On one face of this target, a phenylalanine sits in a loop with its aromatic ring available to a partner. Charged residues stand close by, so a binder has to satisfy both grease and charge within a small area. The target is UPF0102 protein A3I72_08485, from the Nitrospinae/Tectomicrobia group, and the sequence shown may be only one domain of it.

Target sequence: MAREPARSGGARGEEAAGRHLEKCGYRILVRNYRGPRYEVDIVAEEKGVLAFVEVKTRRPGEDESGLLAVGPAKQHRIRRAAEHYLLTHPEARSAFCRFDVVIVEAGPGGEARPLRLLRDAFR

The binder is an 81-residue helical minibinder.

Starting binder sequence: DDAEEAWRVIDLLYKYQVEAYRAYRLIDEDEEAAEEALKKAKKALEKLKKLVEKNPSFAEFLNIVRLFERRIEALERRLRQ

In silico complex, binder last:
Amino acid sequence: MAREPARSGGARGEEAAGRHLEKCGYRILVRNYRGPRYEVDIVAEEKGVLAFVEVKTRRPGEDESGLLAVGPAKQHRIRRAAEHYLLTHPEARSAFCRFDVVIVEAGPGGEARPLRLLRDAFR
Amino acid sequence: DDAEEAWRVIDLLYKYQVEAYRAYRLIDEDEEAAEEALKKAKKALEKLKKLVEKNPSFAEFLNIVRLFERRIEALERRLRQ
């Protein structure tokens, strides 16, 4: 198999989210920031605020209701990613922090497009 | 040990930054929520300051604690207006 459909869809979604964030004025710092006990899809900066961004992919026909909600376990791992980033990046410690969610929609041709950006979605 | 305390310092720094951002964002929209967030940011900062002042290994955090103190003071002034 030349590629894995599920991973290809996720990778396209995260790529589309990154492009959208840049158009919105974000500067992408790290993609796919992960370790044994932490994970977040994108670490970015917007107007001096450090944003930890989770990307959600909506399939055609899916209700987006609830997609903006990040479950407690995932929030915990994203918070751990924020702590790890601040531990290892002294230059980032002076910035405000927040957690964002981006919803992307898979297109008919497998392309992903941004649907919604929610700033400060949880804490 | 110093590694465990370093994580505690970072945890407090992170908690301060999230709550301070929330206070800053809400100060003109929801004064009560901003005051609540500010109170949490101040608590985190007080604990952070104590850890940093007691242990020379964390001297690199002294300037950022002073920055955080100035931010709290600025937010408090805005709430009184």

That phenylalanine is the target's Phe96. Around it lie the target's Arg93, Ser94 and Ala95, the strand residues Cys97 and Phe99, the charged pair Asp120 and Arg123, and a helical patch from Arg79 to Leu87. The binder covers them mainly with helix 1, and helix 3 reaches Arg93, Ser94 and Phe96.

Every structure and every effect on binding here comes from a prediction model's scoring of the interface; nothing was measured. Each round changes the baseline, meaning the best design so far.

### Round 1: W7V and E60W

Trp7, on the binder's helix 1, lies against the target's Glu83, His84 and Leu87. Glu60, on helix 3, forms a salt bridge with the target's Arg93. This round applies W7V and E60W together.

The double variant is a predicted drop: it binds the target far worse, and the baseline stays. Val7 keeps no steady contact, while Trp60 still touches Arg93 but without the salt bridge. Lost bulk and lost charge probably both matter, though the pair can't be separated.

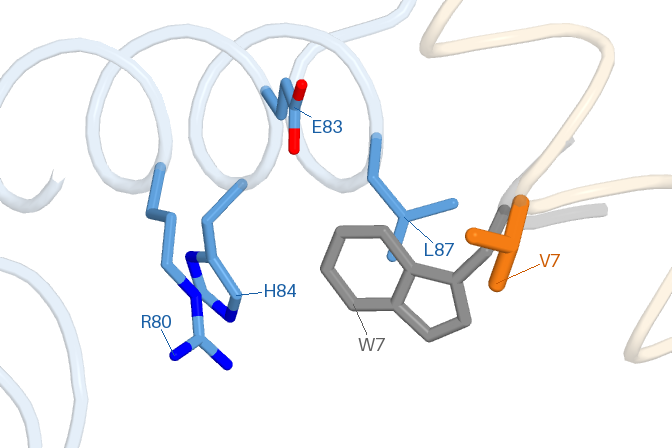
W7V, with the old side chain in gray, the new one in orange and the target's Arg80, Glu83, His84 and Leu87 in blue. Here and below, any dashes link polar atoms that lie close in one sampled model; the description keeps to bonds found in a majority of the models.

### Round 2: R25P

Arg25, late in helix 1, contacts the target's Asp120 and forms a salt bridge with it. The substitution is R25P.

With R25P applied, binding to the target is presumably much reduced, so the baseline stays. Pro25 has no steady target contact, even though the binder's Tyr21 gains a hydrogen bond to the target's Arg98. Proline offers Asp120 no positive charge, which is a likely reason for the loss.

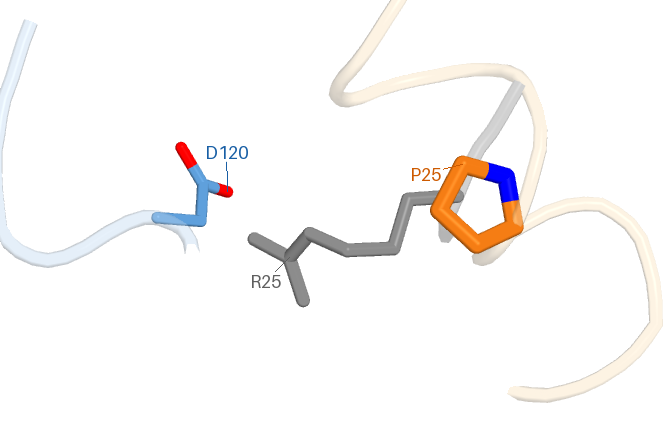
R25P beside the target's Asp120.

### Round 3: Q17N

Gln17, midway along helix 1, uses its side chain to hydrogen-bond the backbone of the target's Arg93, Ser94 and Ala95. It also rests on Ala95, Phe96 and Cys97. Q17N shortens it while keeping the amide.

If the binder undergoes Q17N, its complex with the target is predicted to form about as readily, and the baseline is unchanged. Asn17 keeps the bonds to the backbone of Arg93 and Ala95 and the same packing, and a backbone-to-backbone bond with Cys97 appears. The similar polarity probably explains the parity.

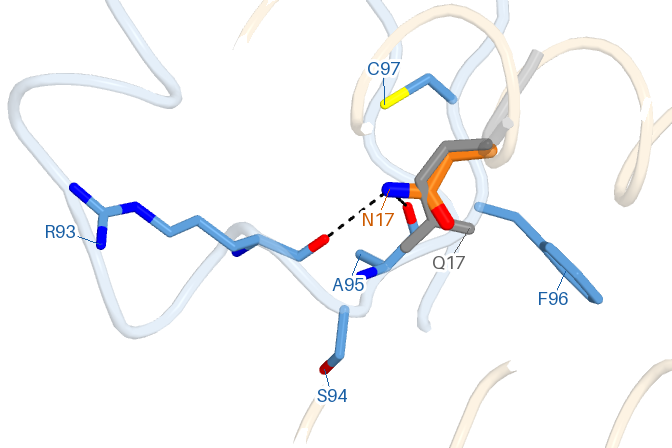
Q17N among the target's Arg93, Ser94, Ala95, Phe96 and Cys97.

### Round 4: R71P

Arg71, on helix 3, hydrogen-bonds the backbone of the target's Ser94 and lies against Phe96. R71P replaces it with proline.

After R71P, the binder is expected to show a large loss in affinity relative to the baseline, which stays in place. The model can't position Pro71 reliably, so its contacts can't be read. The loss of a long, polar side chain is a plausible cause.

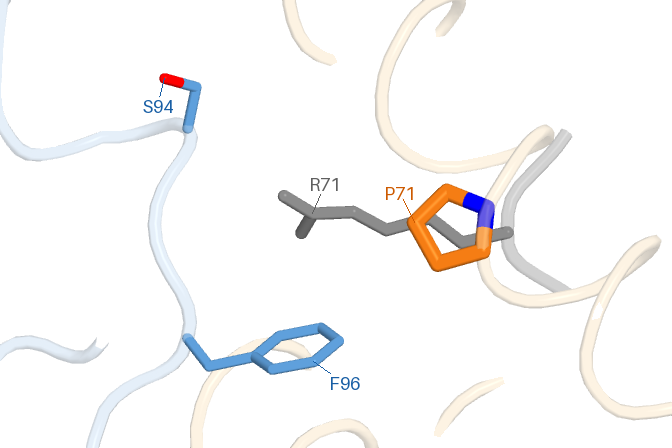
R71P near the target's Ser94 and Phe96.

### Round 5: F61M

Phe61, on helix 3, packs against the target's Arg93. F61M swaps the aromatic ring for a flexible, nonpolar chain.

In silico, the F61M variant's affinity declines relative to the baseline, which is kept. Met61 makes only a faint contact with Arg93. The binder's Phe68 picks up Ser94 as Ile64 loses it. Arg93 may prefer the aromatic face.

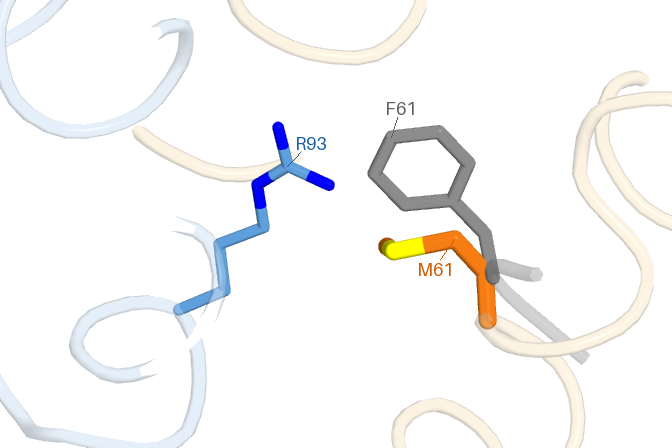
F61M beside the target's Arg93.

### Round 6: L13F and I64E

Leu13, on helix 1, touches the target's Arg93. Ile64, on helix 3, touches Arg93 and Ser94. L13F and I64E go in together.

The double variant is another predicted drop, binding the target far worse, and the baseline stays. Phe13 gains the target's Leu86, and Glu64 still meets Arg93 but loses Ser94. Meanwhile Gln17 loses its bond to Ser94 and its packing on Ala95 and Phe96. The larger ring may crowd the site, but neither substitution is isolated.

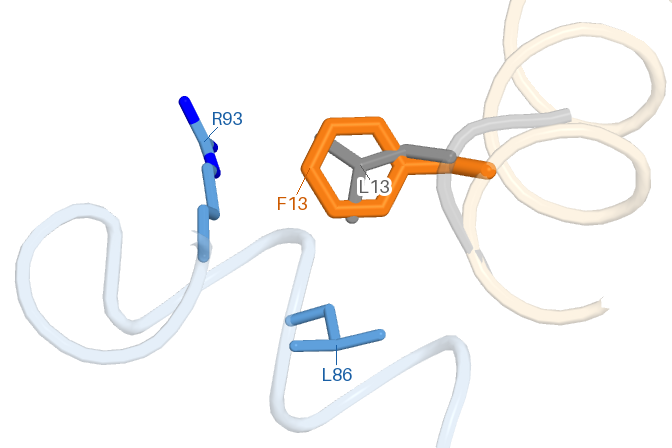
L13F near the target's Leu86 and Arg93.

### Round 7: R22H and L67V

Arg22, on helix 1, has a salt bridge with the target's Asp120 but also lies near the like-charged Arg123. Leu67, on helix 3, rests on the target's Ser94. The round combines R22H and L67V.

With both applied, binding to the target is presumably reduced, and the baseline stays. His22 hydrogen-bonds Asp120 and Arg123, while the smaller Val67 has no steady contact. The missing bulk at position 67 may contribute, though the pair hides each share.

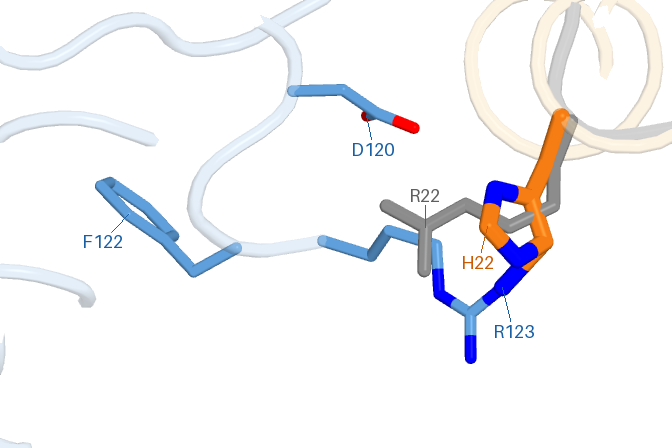
R22H near the target's Asp120, Phe122 and Arg123.

### Round 8: K15D and I64N

Lys15, on helix 1, has no steady target contact. Ile64, on helix 3, touches the target's Arg93 and Ser94. This round makes K15D and I64N.

If the binder undergoes both, its complex with the target is predicted to form more readily, and the double variant becomes the baseline. Asp15 forms a salt bridge with the target's Arg79, as does the binder's Asp11, and Asn64 hydrogen-bonds Ser94. Gln17 gives up some contact with Ser94 and Ala95. Removing a positive charge near Arg79 probably helps, but the credit can't be divided.

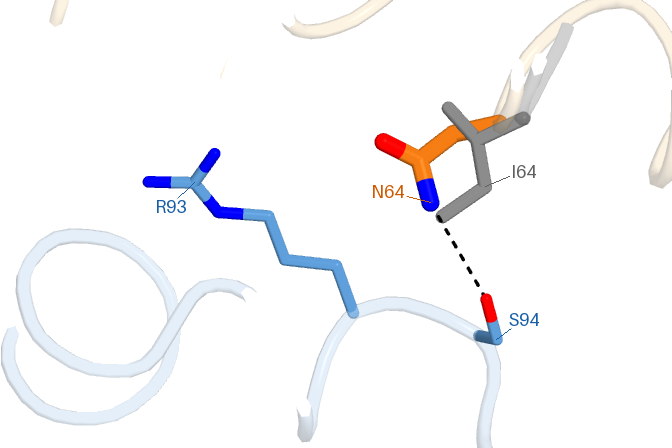
I64N beside the target's Arg93 and Ser94.

### Round 9: F61A

Phe61 still lies against the target's Arg93 in the new baseline. F61A cuts the side chain back to a methyl group.

After F61A, the binder is predicted to show a large loss in affinity relative to the baseline, which stays. Ala61 has no steady target contact, Trp7 loses the target's His84, and Asn64 loses its bond to Ser94. The likely reason is size: alanine is too small to cover Arg93.

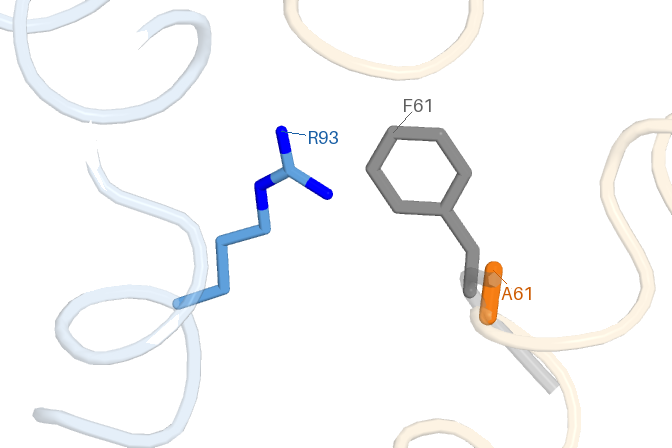
F61A beside the target's Arg93.

### Round 10: Q17V and Y24V

Gln17 now hydrogen-bonds the backbone of the target's Arg93 and Ala95 and packs on Phe96 and Cys97. Tyr24, further along helix 1, also packs on Phe96. Q17V and Y24V are applied together.

In silico, the double variant's affinity declines steeply relative to the baseline, which is retained. Val17 keeps only Cys97, and Val24 still touches Phe96. Less aromatic surface against Phe96 is a possible cause, but the contacts don't separate the two substitutions.

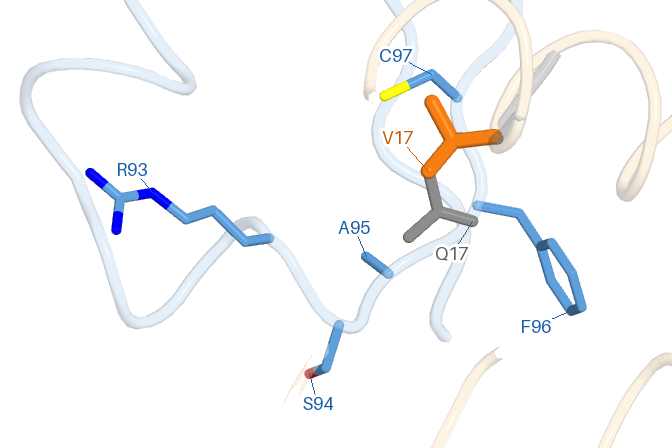
Q17V among the target's Arg93, Ser94, Ala95, Phe96 and Cys97.

### Round 11: I10L and R22N

Ile10, on helix 1, packs on the target's Glu83, Leu86 and Leu87. Arg22 pairs with Asp120 and lies close to Arg123. The substitutions are I10L and R22N.

The double variant is a predicted drop, binding the target far worse, so the baseline stays. Leu10 keeps only Leu87, Asn22 keeps only Arg123, and Trp7 loses all three of its target contacts. The uncharged Asn22 can't replace the salt bridge to Asp120, a likely part of the cost.

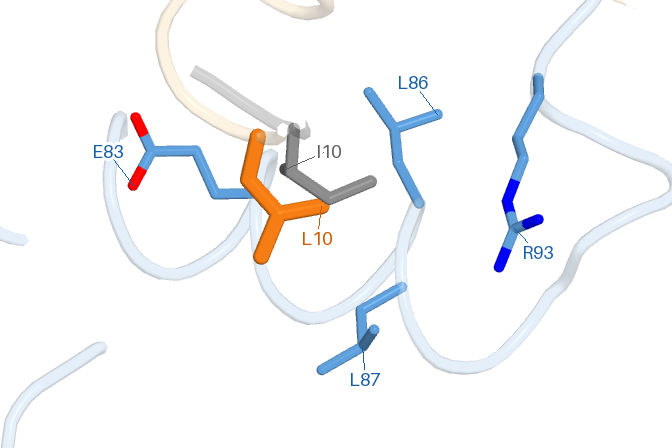
I10L near the target's Glu83, Leu86, Leu87 and Arg93.

### Round 12: Q17M and N64D

Gln17 holds the backbone of the target's Arg93 and Ala95 and touches Phe96 and Cys97. Asn64 hydrogen-bonds the target's Ser94. Q17M and N64D change both.

With the pair applied, binding to the target is presumably reduced, and the baseline stays. Met17 spreads over Leu86, Ala95, Phe96 and Cys97, while Asp64 touches Arg93 but loses the bond to Ser94. That lost bond may matter, though the added packing leaves the result only partly explained.

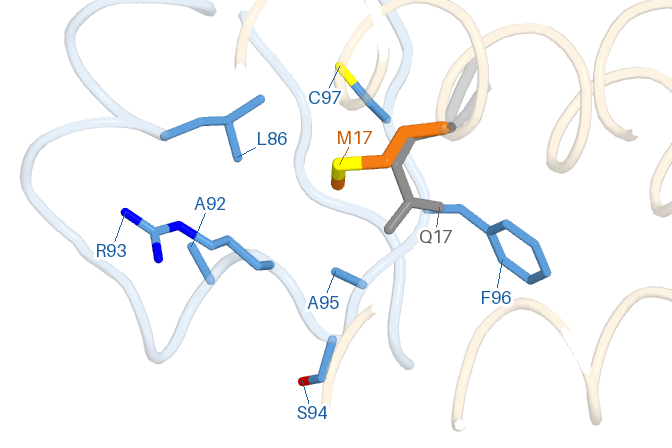
Q17M among the target's Leu86, Ala92, Arg93, Ser94, Ala95, Phe96 and Cys97.

### Round 13: D11S and Q17A

Asp11, on helix 1, bridges to the target's Arg79 but sits near the like-charged Glu83. Gln17 has the same contacts as in the previous round. D11S and Q17A are made together.

If the binder undergoes both, its complex with the target is expected to form more readily, and this variant becomes the baseline. Ser11 hydrogen-bonds both Arg79 and Glu83. Ala17 still packs on Phe96 and Cys97 and has a backbone-to-backbone bond with Cys97. Relief from repulsion at Glu83 is a plausible benefit, but neither substitution is tested alone.

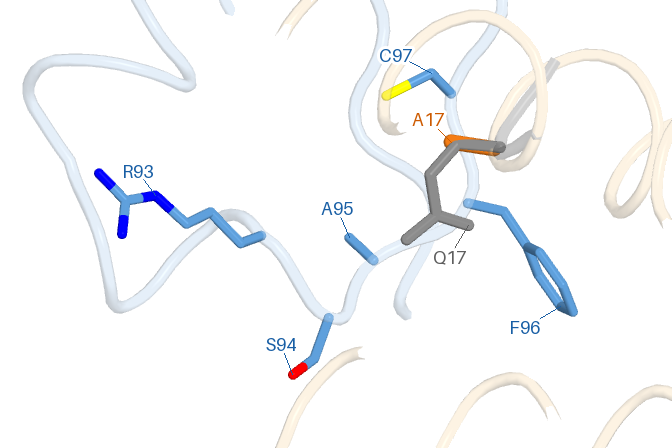
Q17A among the target's Arg93, Ser94, Ala95, Phe96 and Cys97.

### Round 14: W7M and A17H

Trp7 covers the target's Glu83, His84 and Leu87. Ala17 sits against Phe96 and Cys97. W7M and A17H replace them.

After this pair, the binder is predicted to show a loss in affinity relative to the baseline, which stays. His17 gains bonds to the backbone of Arg93 and Ala95 and touches more residues, but Met7 only grazes Glu83 and Leu87. The lost aromatic surface at position 7 may outweigh the gains.

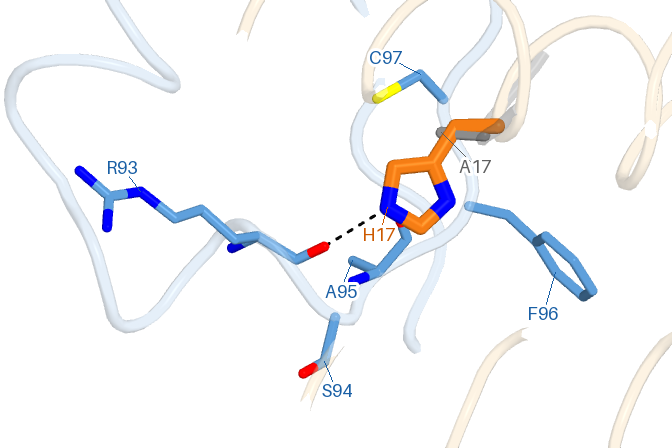
A17H among the target's Arg93, Ser94, Ala95, Phe96 and Cys97.

### Round 15: F68N

Phe68, on helix 3, has only light contact with the target's Arg93 and Ser94. F68N makes it smaller and polar.

In silico, the F68N variant's affinity declines relative to the baseline, which is kept. Asn68 has a slight contact with Arg93 alone, and the neighboring Leu67 loses Ser94. The loss of nonpolar bulk is the likely reason.

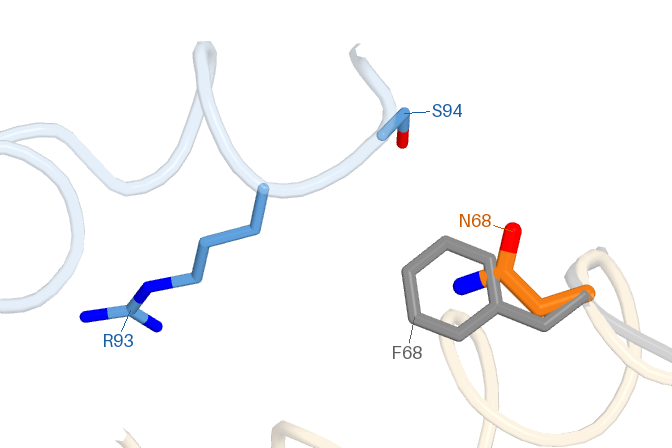
F68N near the target's Arg93 and Ser94.

### Round 16: R22E and Y24W

Arg22 contacts the target's Arg123 despite their like charges, and Tyr24 packs on Phe96. R22E reverses the first charge, and Y24W trades one aromatic for another.

The double variant is predicted to bring no clear gain or loss, so the baseline stays. Glu22 forms a salt bridge with Arg123 but now sits near the like-charged Asp120, and Trp24 still covers Phe96. One charge conflict probably replaces another.

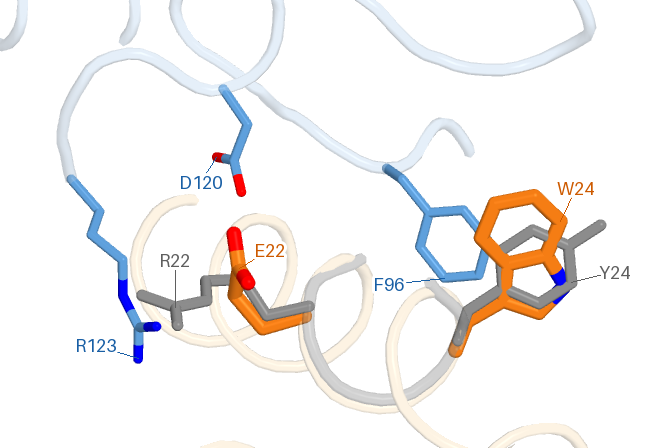
R22E and Y24W near the target's Phe96, Asp120 and Arg123.

### Round 17: I10T and L67K

Ile10 packs on the target's Glu83, Leu86 and Leu87, and Leu67 rests on Ser94. I10T and L67K make both positions more polar.

With the pair applied, binding to the target is presumably reduced, and the baseline stays. Thr10 loses Leu86, while Lys67 keeps Ser94. Less nonpolar surface is a reasonable explanation, shared between two untested halves.

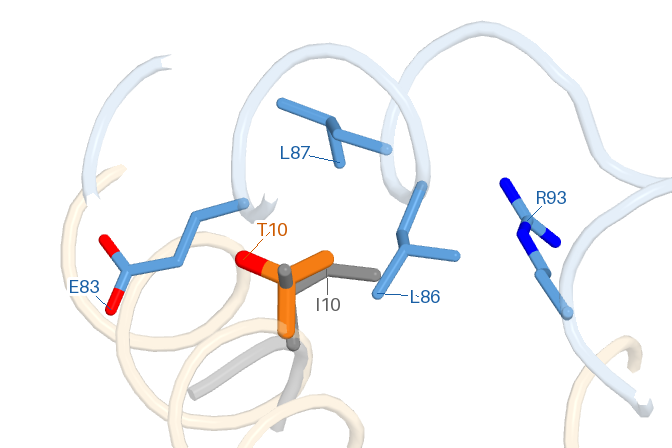
I10T near the target's Glu83, Leu86, Leu87 and Arg93.

### Round 18: Y14L

Tyr14, on helix 1, touches the target's Arg79, Ala82, Glu83, Leu86 and Phe99. Y14L removes its ring and hydroxyl.

If the binder undergoes Y14L, its complex with the target is predicted to form more readily, and the variant becomes the baseline. Leu14 keeps Arg79, Ala82 and Leu86, gains Cys97, and gives up Glu83 and Phe99. Val18 picks up Phe99, and the backbone of Ser11 bonds to Arg79. A compact, nonpolar side chain probably suits Ala82 and Leu86 better.

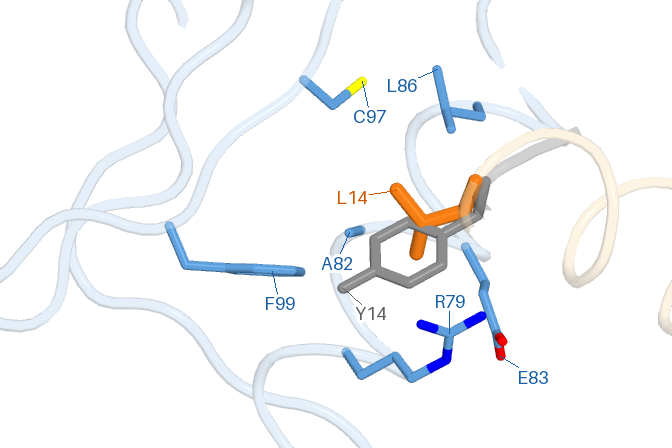
Y14L among the target's Arg79, Ala82, Glu83, Leu86, Cys97 and Phe99.

### Round 19: D15H

Asp15, on helix 1, forms a salt bridge with the target's Arg79. D15H removes that negative charge.

After D15H, the binder is predicted to show rough parity in affinity with the baseline, which stays as it was. His15 has no steady target contact, and Ser11 loses its bonds to Arg79. Leu14 gains Phe99, and Arg22 bonds to the backbone of Asp120. These gains may offset the lost salt bridge.

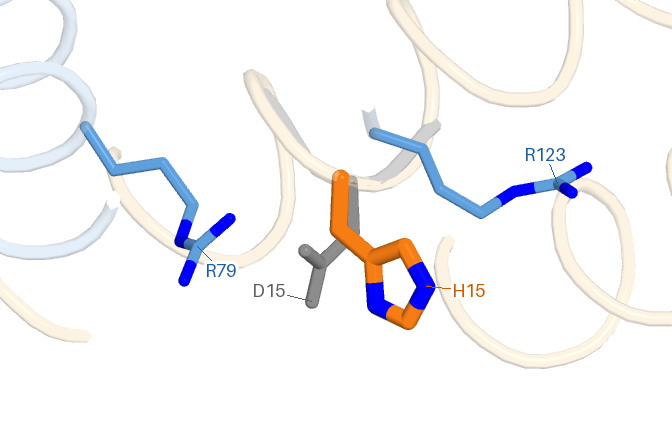
D15H near the target's Arg79 and Arg123.

### The final design

The best design overall is the Round 18 variant, which carries D11S, Y14L, K15D, Q17A and I64N. It is predicted to bind far better than the starting design.

Final binder sequence: DDAEEAWRVISLLLDYAVEAYRAYRLIDEDEEAAEEALKKAKKALEKLKKLVEKNPSFAEFLNNVRLFERRIEALERRLRQ

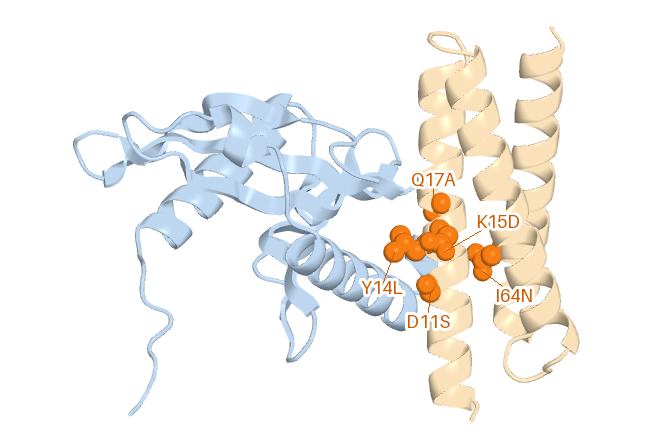
The whole final complex, with the target in pale blue, the binder in pale orange and the side chains that differ from the start as orange spheres.

### What this target wants from a binder

The predictions favor a nonpolar helix 1 against the target's helical patch. Leucine at position 14 has the clearest support, since it was tested alone. Trp7 and Ile10 look worth keeping, although their replacements were tried only in pairs.

Near the target's Arg79 and Glu83, a neutral, polar Ser11 appears in an improved pair. Position 15 tolerates aspartate or histidine, so its salt bridge looks optional.

Beside Phe96 and Cys97, small Ala17 works in the best design, and asparagine matched the original glutamine. Larger or branched replacements came only in losing pairs. At position 24, an aromatic is the safer choice.

The charged end needs care. Arg25 should stay opposite Asp120. Position 22 lies between Asp120 and Arg123, where either charge gains one partner and crowds the other.

On helix 3, the predictions favor Phe61 over Arg93, Phe68 beside it, and Arg71 reaching Ser94 and Phe96. Asn64 looks suitable for Ser94, while acids there appeared only in losing pairs. Leu67 and Glu60 also seem worth keeping, with the same doubt. Above all, avoid proline at positions 25 and 71, and avoid trimming Phe61.